A loop leucine, set beside a helix rich in acidic residues, marks the site addressed here on the HicB-like antitoxin of toxin-antitoxin system domain-containing protein. The binder is a helical miniprotein of 80 residues. All structures described are computed models, so every effect on binding is a prediction rather than a measurement.

Target sequence: MFNYAVKLERDDDSGTFIVSCRDLPLLNSVGDSKEEALLEAVDGIVTALSIEIDERRPIPAASAPQAGEYVIALPVLVAMKAALHNAMIETGTRKADLARKLGQKAPQIDRLLDVEHSSKVETVELALHQLNKTVNVNIESHAR

Starting binder sequence: GLIEELAELLRKRFPLKVRGIDPERYEELKKEAKEVVSKLSREIQSKFVQVLPFINRIPEDMSPEEAEKKFEKYLEMALQ

In the starting model, binder helix 3 lies across the site. Its R42, S46 and V49 gather around that leucine, target L26, while V49, L52 and P53 cover target D43, G44 and T47 between them. Lysines reach acidic residues on either flank, K30 and K34 from binder helix 2 and K70 and K73 from helix 4. Each mutant is made from, and compared with, the current lead, which is initially the starting design. Residues belong to the binder unless marked as the target's.

K47R, in helix 3, is predicted to be very harmful. The original lysine only grazes target N28, yet with arginine the binder has no reliable placement on the target. The bulkier guanidinium group may be hard to fit beside this loop, but so slight a contact does not explain so large a loss.

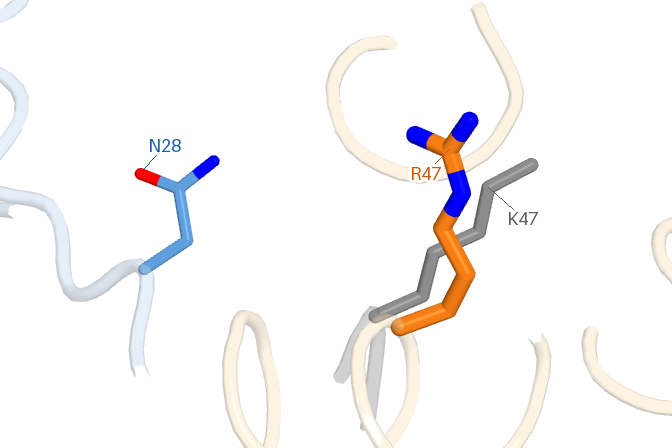
K47R beside target N28, with the old side chain in gray, the new one in orange and the target residue in blue. Each close-up shows one of several predicted models, with close polar atoms joined by dashes; the text follows the consensus of the predictions, so the two can differ.

The helix 3 mutation Q45R is predicted to be strongly harmful. Q45 sits at the fringe of target L26, I51 and E55, and the mutant yields no trustworthy model of the complex. Repulsion from nearby target R57 could outweigh any attraction to target E55, although this remains conjecture.

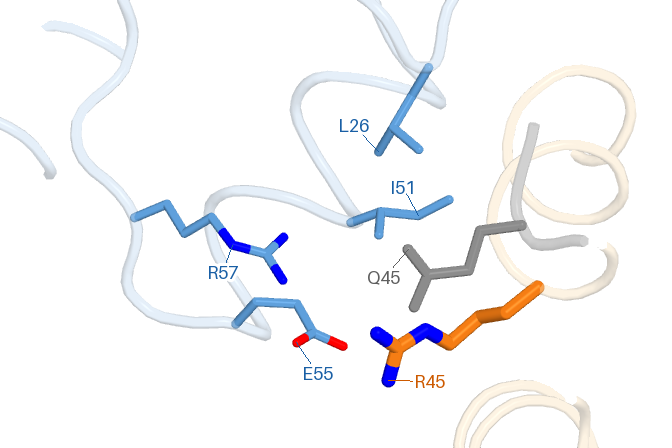
Q45R laid onto the earlier design's pose, with target L26, I51, E55 and R57.

In helix 2, K30I is predicted to be harmful. K30 forms salt bridges with target D114 and E116, which the short, nonpolar isoleucine cannot replace. K34 switches from target D54 to target E116, and K73 and M77 pick up target T16, but these adjustments apparently fail to make up for the lost charge pairing.

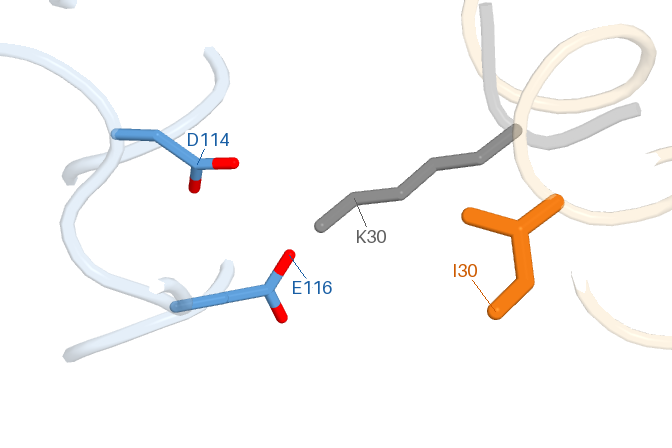
K30I with target D114 and E116.

K70F, in helix 4, is predicted to be severely harmful. The lysine pairs with target D32 and E36, and with phenylalanine in its place the binding arrangement becomes uncertain. An aromatic ring offers these carboxylates no countercharge, which suggests that the salt bridges help hold this flank in position.

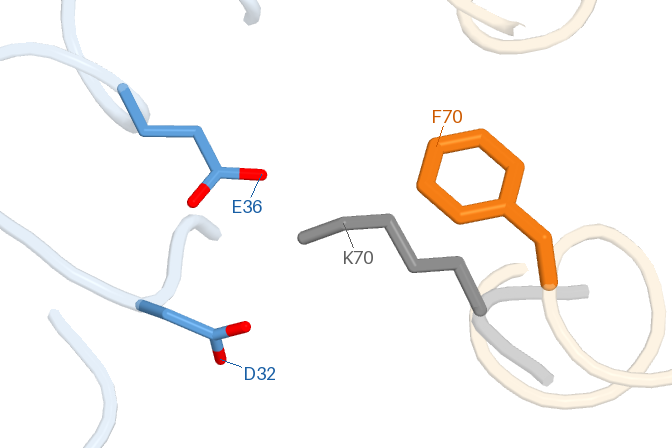
K70F superimposed on the earlier design's pose, with target D32 and E36.

The mutation K34Y, in helix 2, is predicted to be helpful, and this mutant becomes the current lead. A salt bridge to target D54 gives way to a hydrogen bond to target E116, while V49 shifts its packing from target L26 to target N28. Tyrosine has the length and the hydroxyl to reach the acidic loop, which may contribute to the gain.

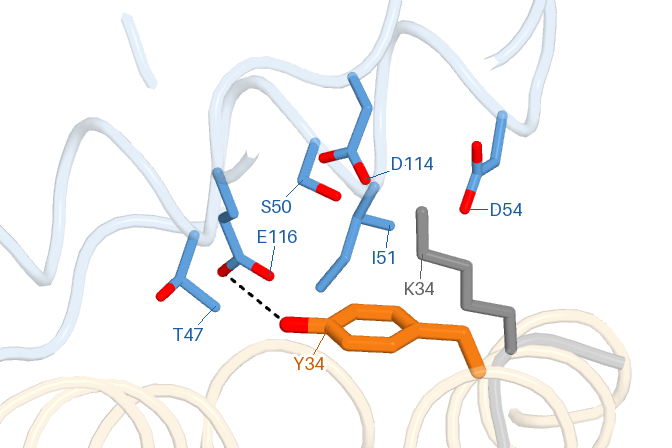
K34Y among target T47, S50, I51, D54, D114 and E116.

P53S, in helix 3, is predicted to be helpful and is carried forward with K34Y. Proline rests against target D43, G44 and T47, and serine keeps only the first of these. V49 now meets target L26 and T47, and Q50 bonds to the backbone of target V30, although the hydrogen bonds from Y34 to target E116 and from S46 to target N28 lapse. Replacing proline restores a backbone NH and plausibly lets the helix settle better along the site.

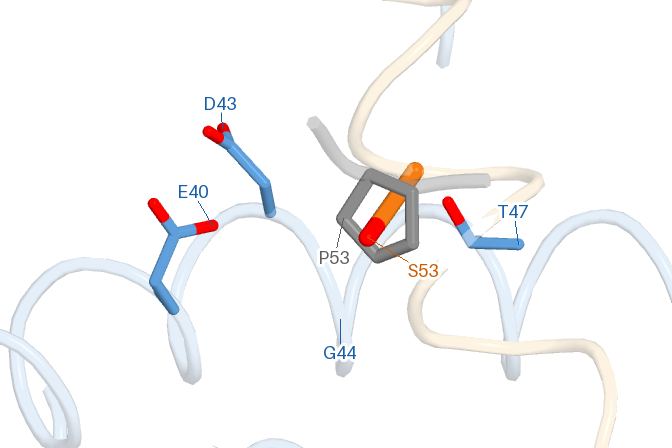
P53S with target E40, D43, G44 and T47.

In the loop after helix 3, R57L is predicted to be very harmful. Binder R57 lies against target D43 and forms a salt bridge with it. Leucine instead contacts target V30, G31 and E36 as the binder shifts, and Q50 loses its hold on target V30. The charge pair therefore seems to help set the register of the interface.

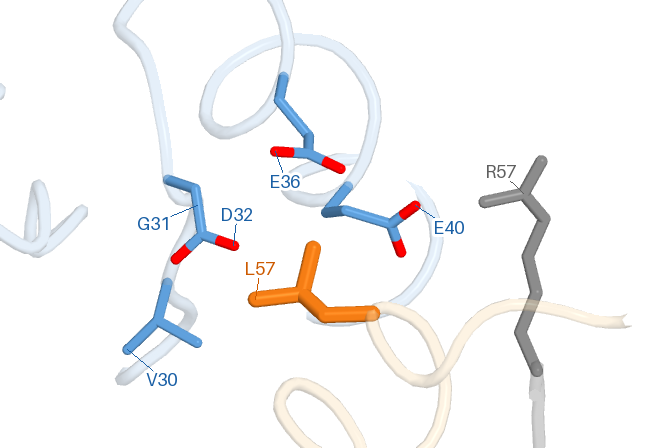
R57L with the old binder laid onto the new pose, showing target V30, G31, D32, E36 and E40.

R13M, in helix 1, is predicted to be helpful and joins the current lead. Neither side chain has a lasting contact with the target. Elsewhere, hydrogen bonds return between Y34 and target E116 and between the S46 backbone and target N28. The effect is presumably indirect, and the contacts do not show how it arises.

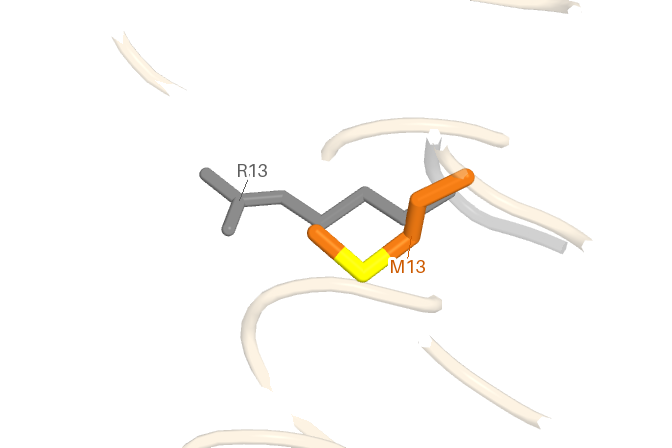
R13M, with no target residue close enough to be drawn.

Together, V37Y in helix 2 and R42W in helix 3 are predicted to be strongly harmful. Tyrosine keeps the valine's contact with target I51. Tryptophan lies on target P25 and L26 but gives up the arginine's salt bridge to target E52 and its packing against target R57. K30 and Y34 also let go of target E116. Lost charge pairing and added bulk are both plausible causes, and the two mutations cannot be separated here.

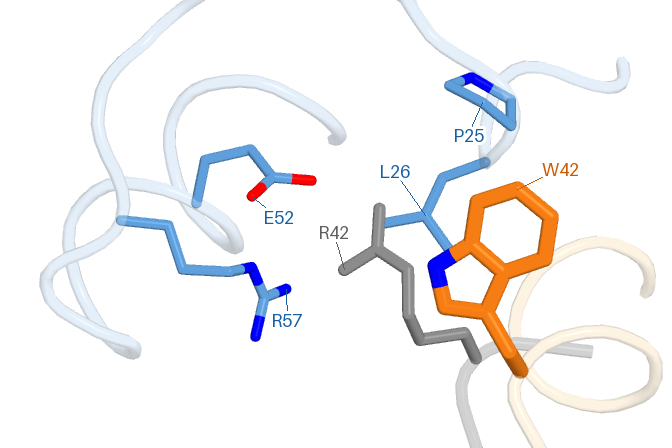
R42W with target P25, L26, E52 and R57.

For I44T, in helix 3, the predicted effect is neutral, and the current lead is unchanged. Neither isoleucine nor threonine engages the target steadily, which probably explains why a smaller, more polar residue is tolerated even within the main binding helix.

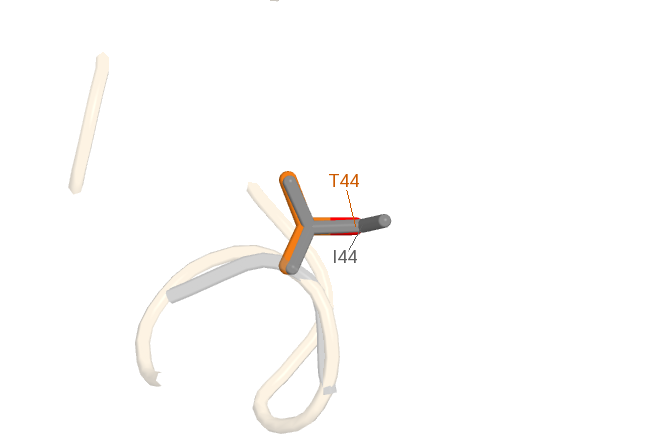
I44T, with no target residue near enough to show.

The loop mutation E60K is predicted to be harmless but is not adopted. The position makes no persistent target contact with either charge. Adding positive charge without a partner appears to bring no benefit, despite the acidity of the site.

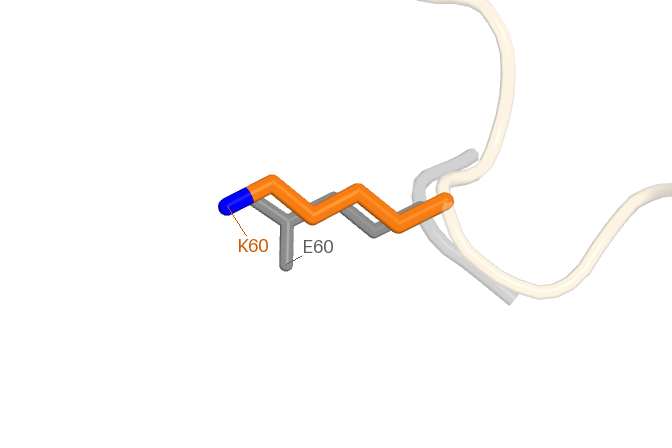
E60K, with no target residue within drawing range.

Combining Q45P in helix 3 with M77H in helix 4 is predicted to be severely harmful. In the current lead, Q45 hydrogen-bonds to target E55 and M77 rests on target V30, whereas their replacements only brush the target. S46 also loses its hydrogen bonds to target L26 and N28, and new contacts from Y34 and S38 do not compensate. Proline may distort the helix, and histidine may suit a valine less well than methionine does, but neither mutation is tested alone.

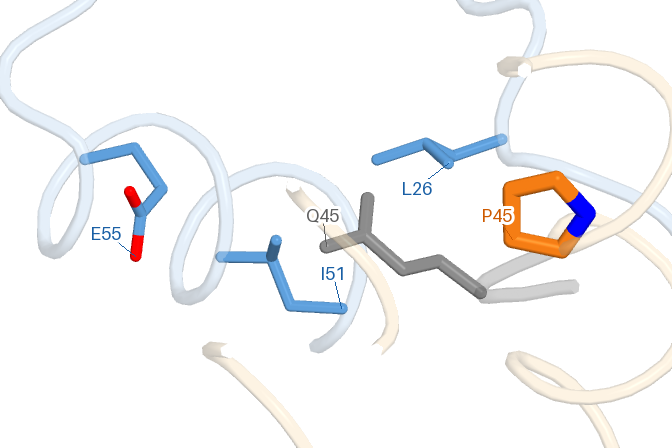
Q45P with target L26, I51 and E55.

The mutant carrying Y34K in helix 2 and D61N in the loop is predicted to be helpful, and it becomes the current lead. The restored lysine forms salt bridges with both target D54 and E116, replacing the tyrosine's hydrogen bond to the latter, while N56 loses its own hydrogen bond to that glutamate. Position 61 has no steady target contact before or after. In the starting design K34 bridges only to target D54, so its wider reach here may reconcile this result with the earlier gain from K34Y. D61N could equally be responsible.

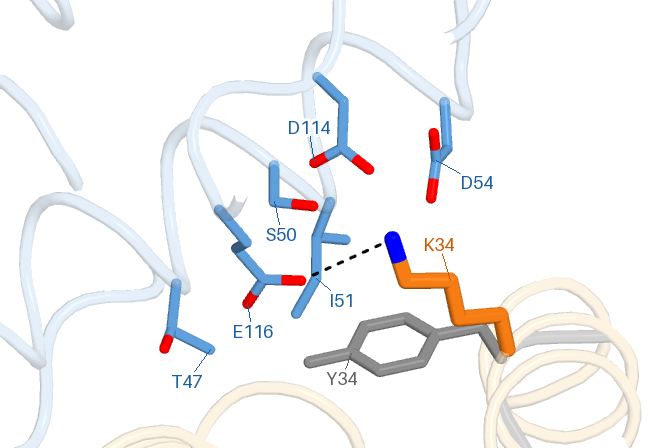
Y34K among target T47, S50, I51, D54, D114 and E116.

L52E, in helix 3, is predicted to be harmful. Leucine sits against target T47, whereas glutamate makes only glancing contact with target T47 and I51. The likely cost is the loss of nonpolar packing, perhaps compounded by bringing a carboxylate toward an already acidic helix.

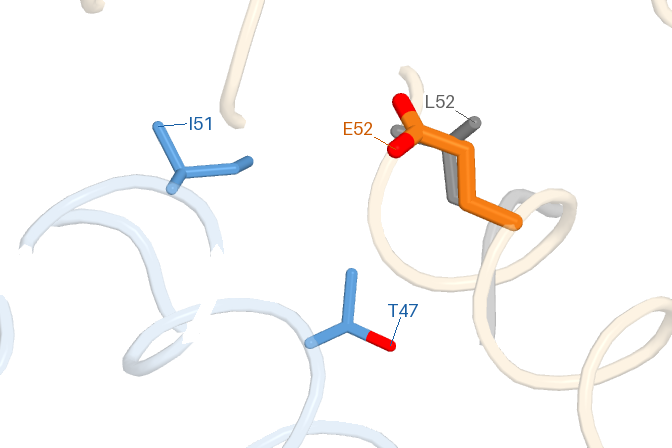
L52E with target T47 and I51.

In helix 2, E27G is predicted to be harmless, and the current lead stays as it is. The glutamate only skims target H117, and glycine has no stable contact. This peripheral position seems to contribute little, since it tolerates even a residue that generally weakens helices.

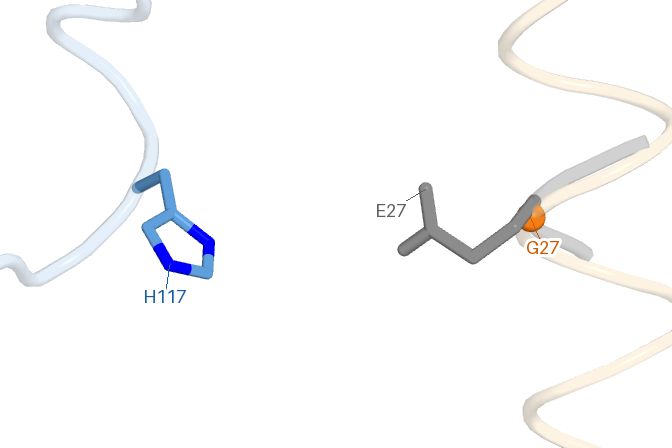
E27G beside target H117.

S38N, in helix 2, is predicted to be neutral and is not retained. Serine lies just within reach of target E55, and asparagine approaches target D54 and E55 no more firmly. Exchanging one small polar side chain for another at the rim evidently changes little.

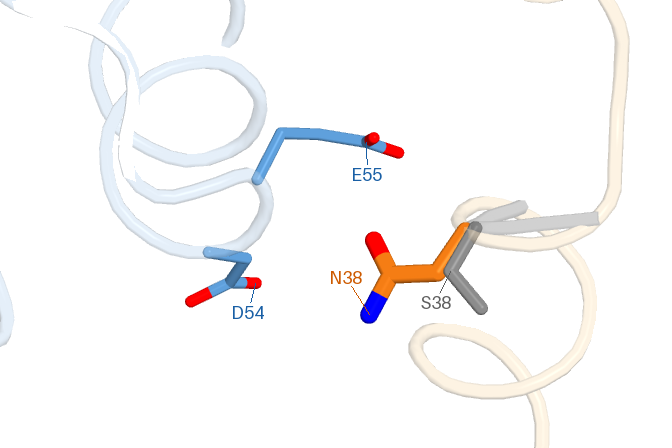
S38N with target D54 and E55.

The helix 4 mutation K73H is predicted to be harmless, though it is not carried forward. The lysine's salt bridge to target D32 disappears, and histidine forms nothing lasting in its place. K70 also pairs with that aspartate, which may make the bridge from K73 redundant.

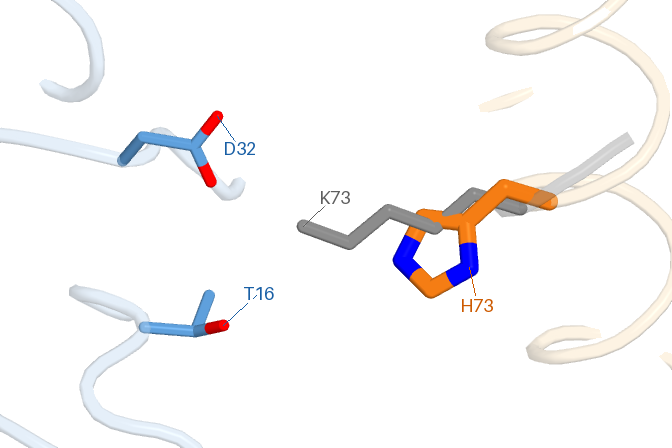
K73H with target T16 and D32.

R42D, in helix 3, is predicted to be very harmful. Arginine packs against target L26 and R57 and pairs with target E52, despite the like charge of the target arginine close by. Aspartate keeps none of these contacts. The loss extends along the helix, as S46 releases the backbone of target L26, V49 leaves target G44 and Q50 parts from target E40. Both length and positive charge probably matter here, a reading consistent with the mutant containing R42W.

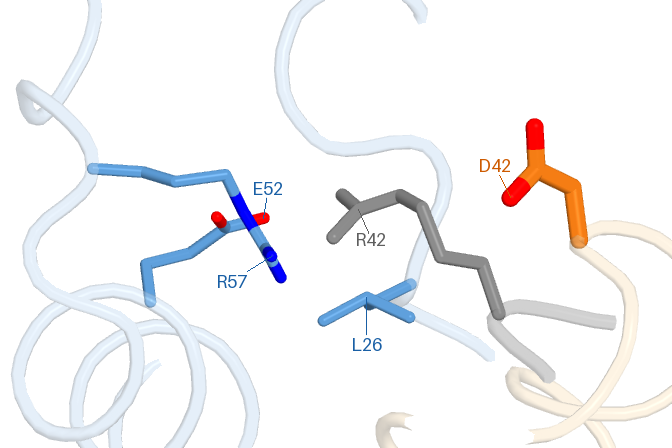
R42D with target L26, E52 and R57.

S46Q, in helix 3, is predicted to be harmless and leaves the current lead in place. The side-chain hydrogen bond moves from the backbone of target L26 to that of target P25, while packing on target L26 and the backbone bond to target N28 persist. The longer polar side chain appears to find an equivalent partner on the same loop.

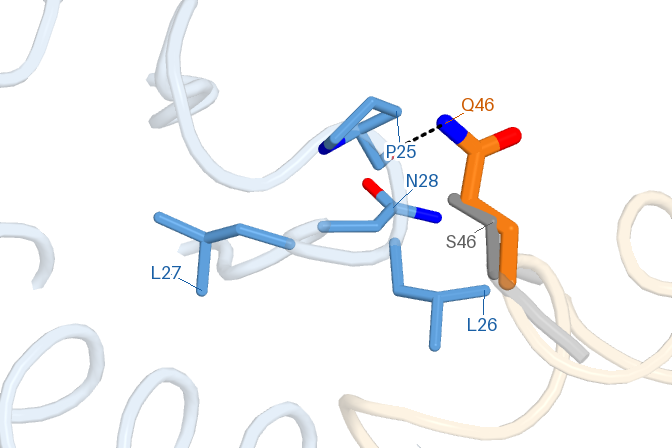
S46Q with target P25, L26, L27 and N28.

The best design overall carries R13M, P53S and D61N, with position 34 returned to lysine. It is predicted to be a large improvement on the starting design, and its interface is modelled with confidence.

Final binder sequence: GLIEELAELLRKMFPLKVRGIDPERYEELKKEAKEVVSKLSREIQSKFVQVLSFINRIPENMSPEEAEKKFEKYLEMALQ

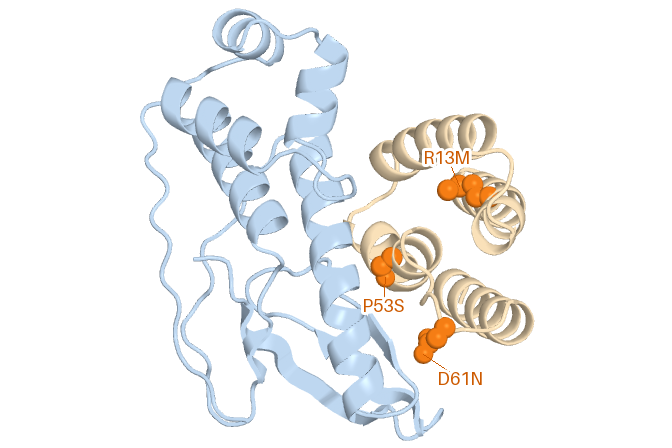
The whole final complex, with the target in pale blue, the binder in pale orange and the side chains that differ from the start as orange spheres.

For this target, the predictions favor a central helix that combines nonpolar packing with hydrogen bonds to the target backbone. V49 covers target L26, G44 and T47, and a nonpolar residue at position 52 meets target T47. Polar side chains at positions 46 and 50 bond to the backbone at target L26 and V30, with glutamine an acceptable alternative to serine at 46. Serine is preferred to proline at 53. On the neighboring helices, V37 rests on target I51, and Y74 and M77 on target V30, although no single mutation tests these contacts.

Around this core, the predictions favor long basic side chains with specific acidic partners: R42 with target E52, binder R57 with target D43, K70 with target D32 and E36, and K30 with target E116. Position 34 can reach target E116 as either lysine or tyrosine, and positions 27, 38, 44, 60 and 73 tolerate the substitutions tried. The changes to avoid, according to the models, are nonpolar or acidic replacements at the key basic positions, a carboxylate at 52 and, probably, proline within helix 3. Positive charge is not favored everywhere, since arginine at 45 or 47 is predicted to be very harmful to binding.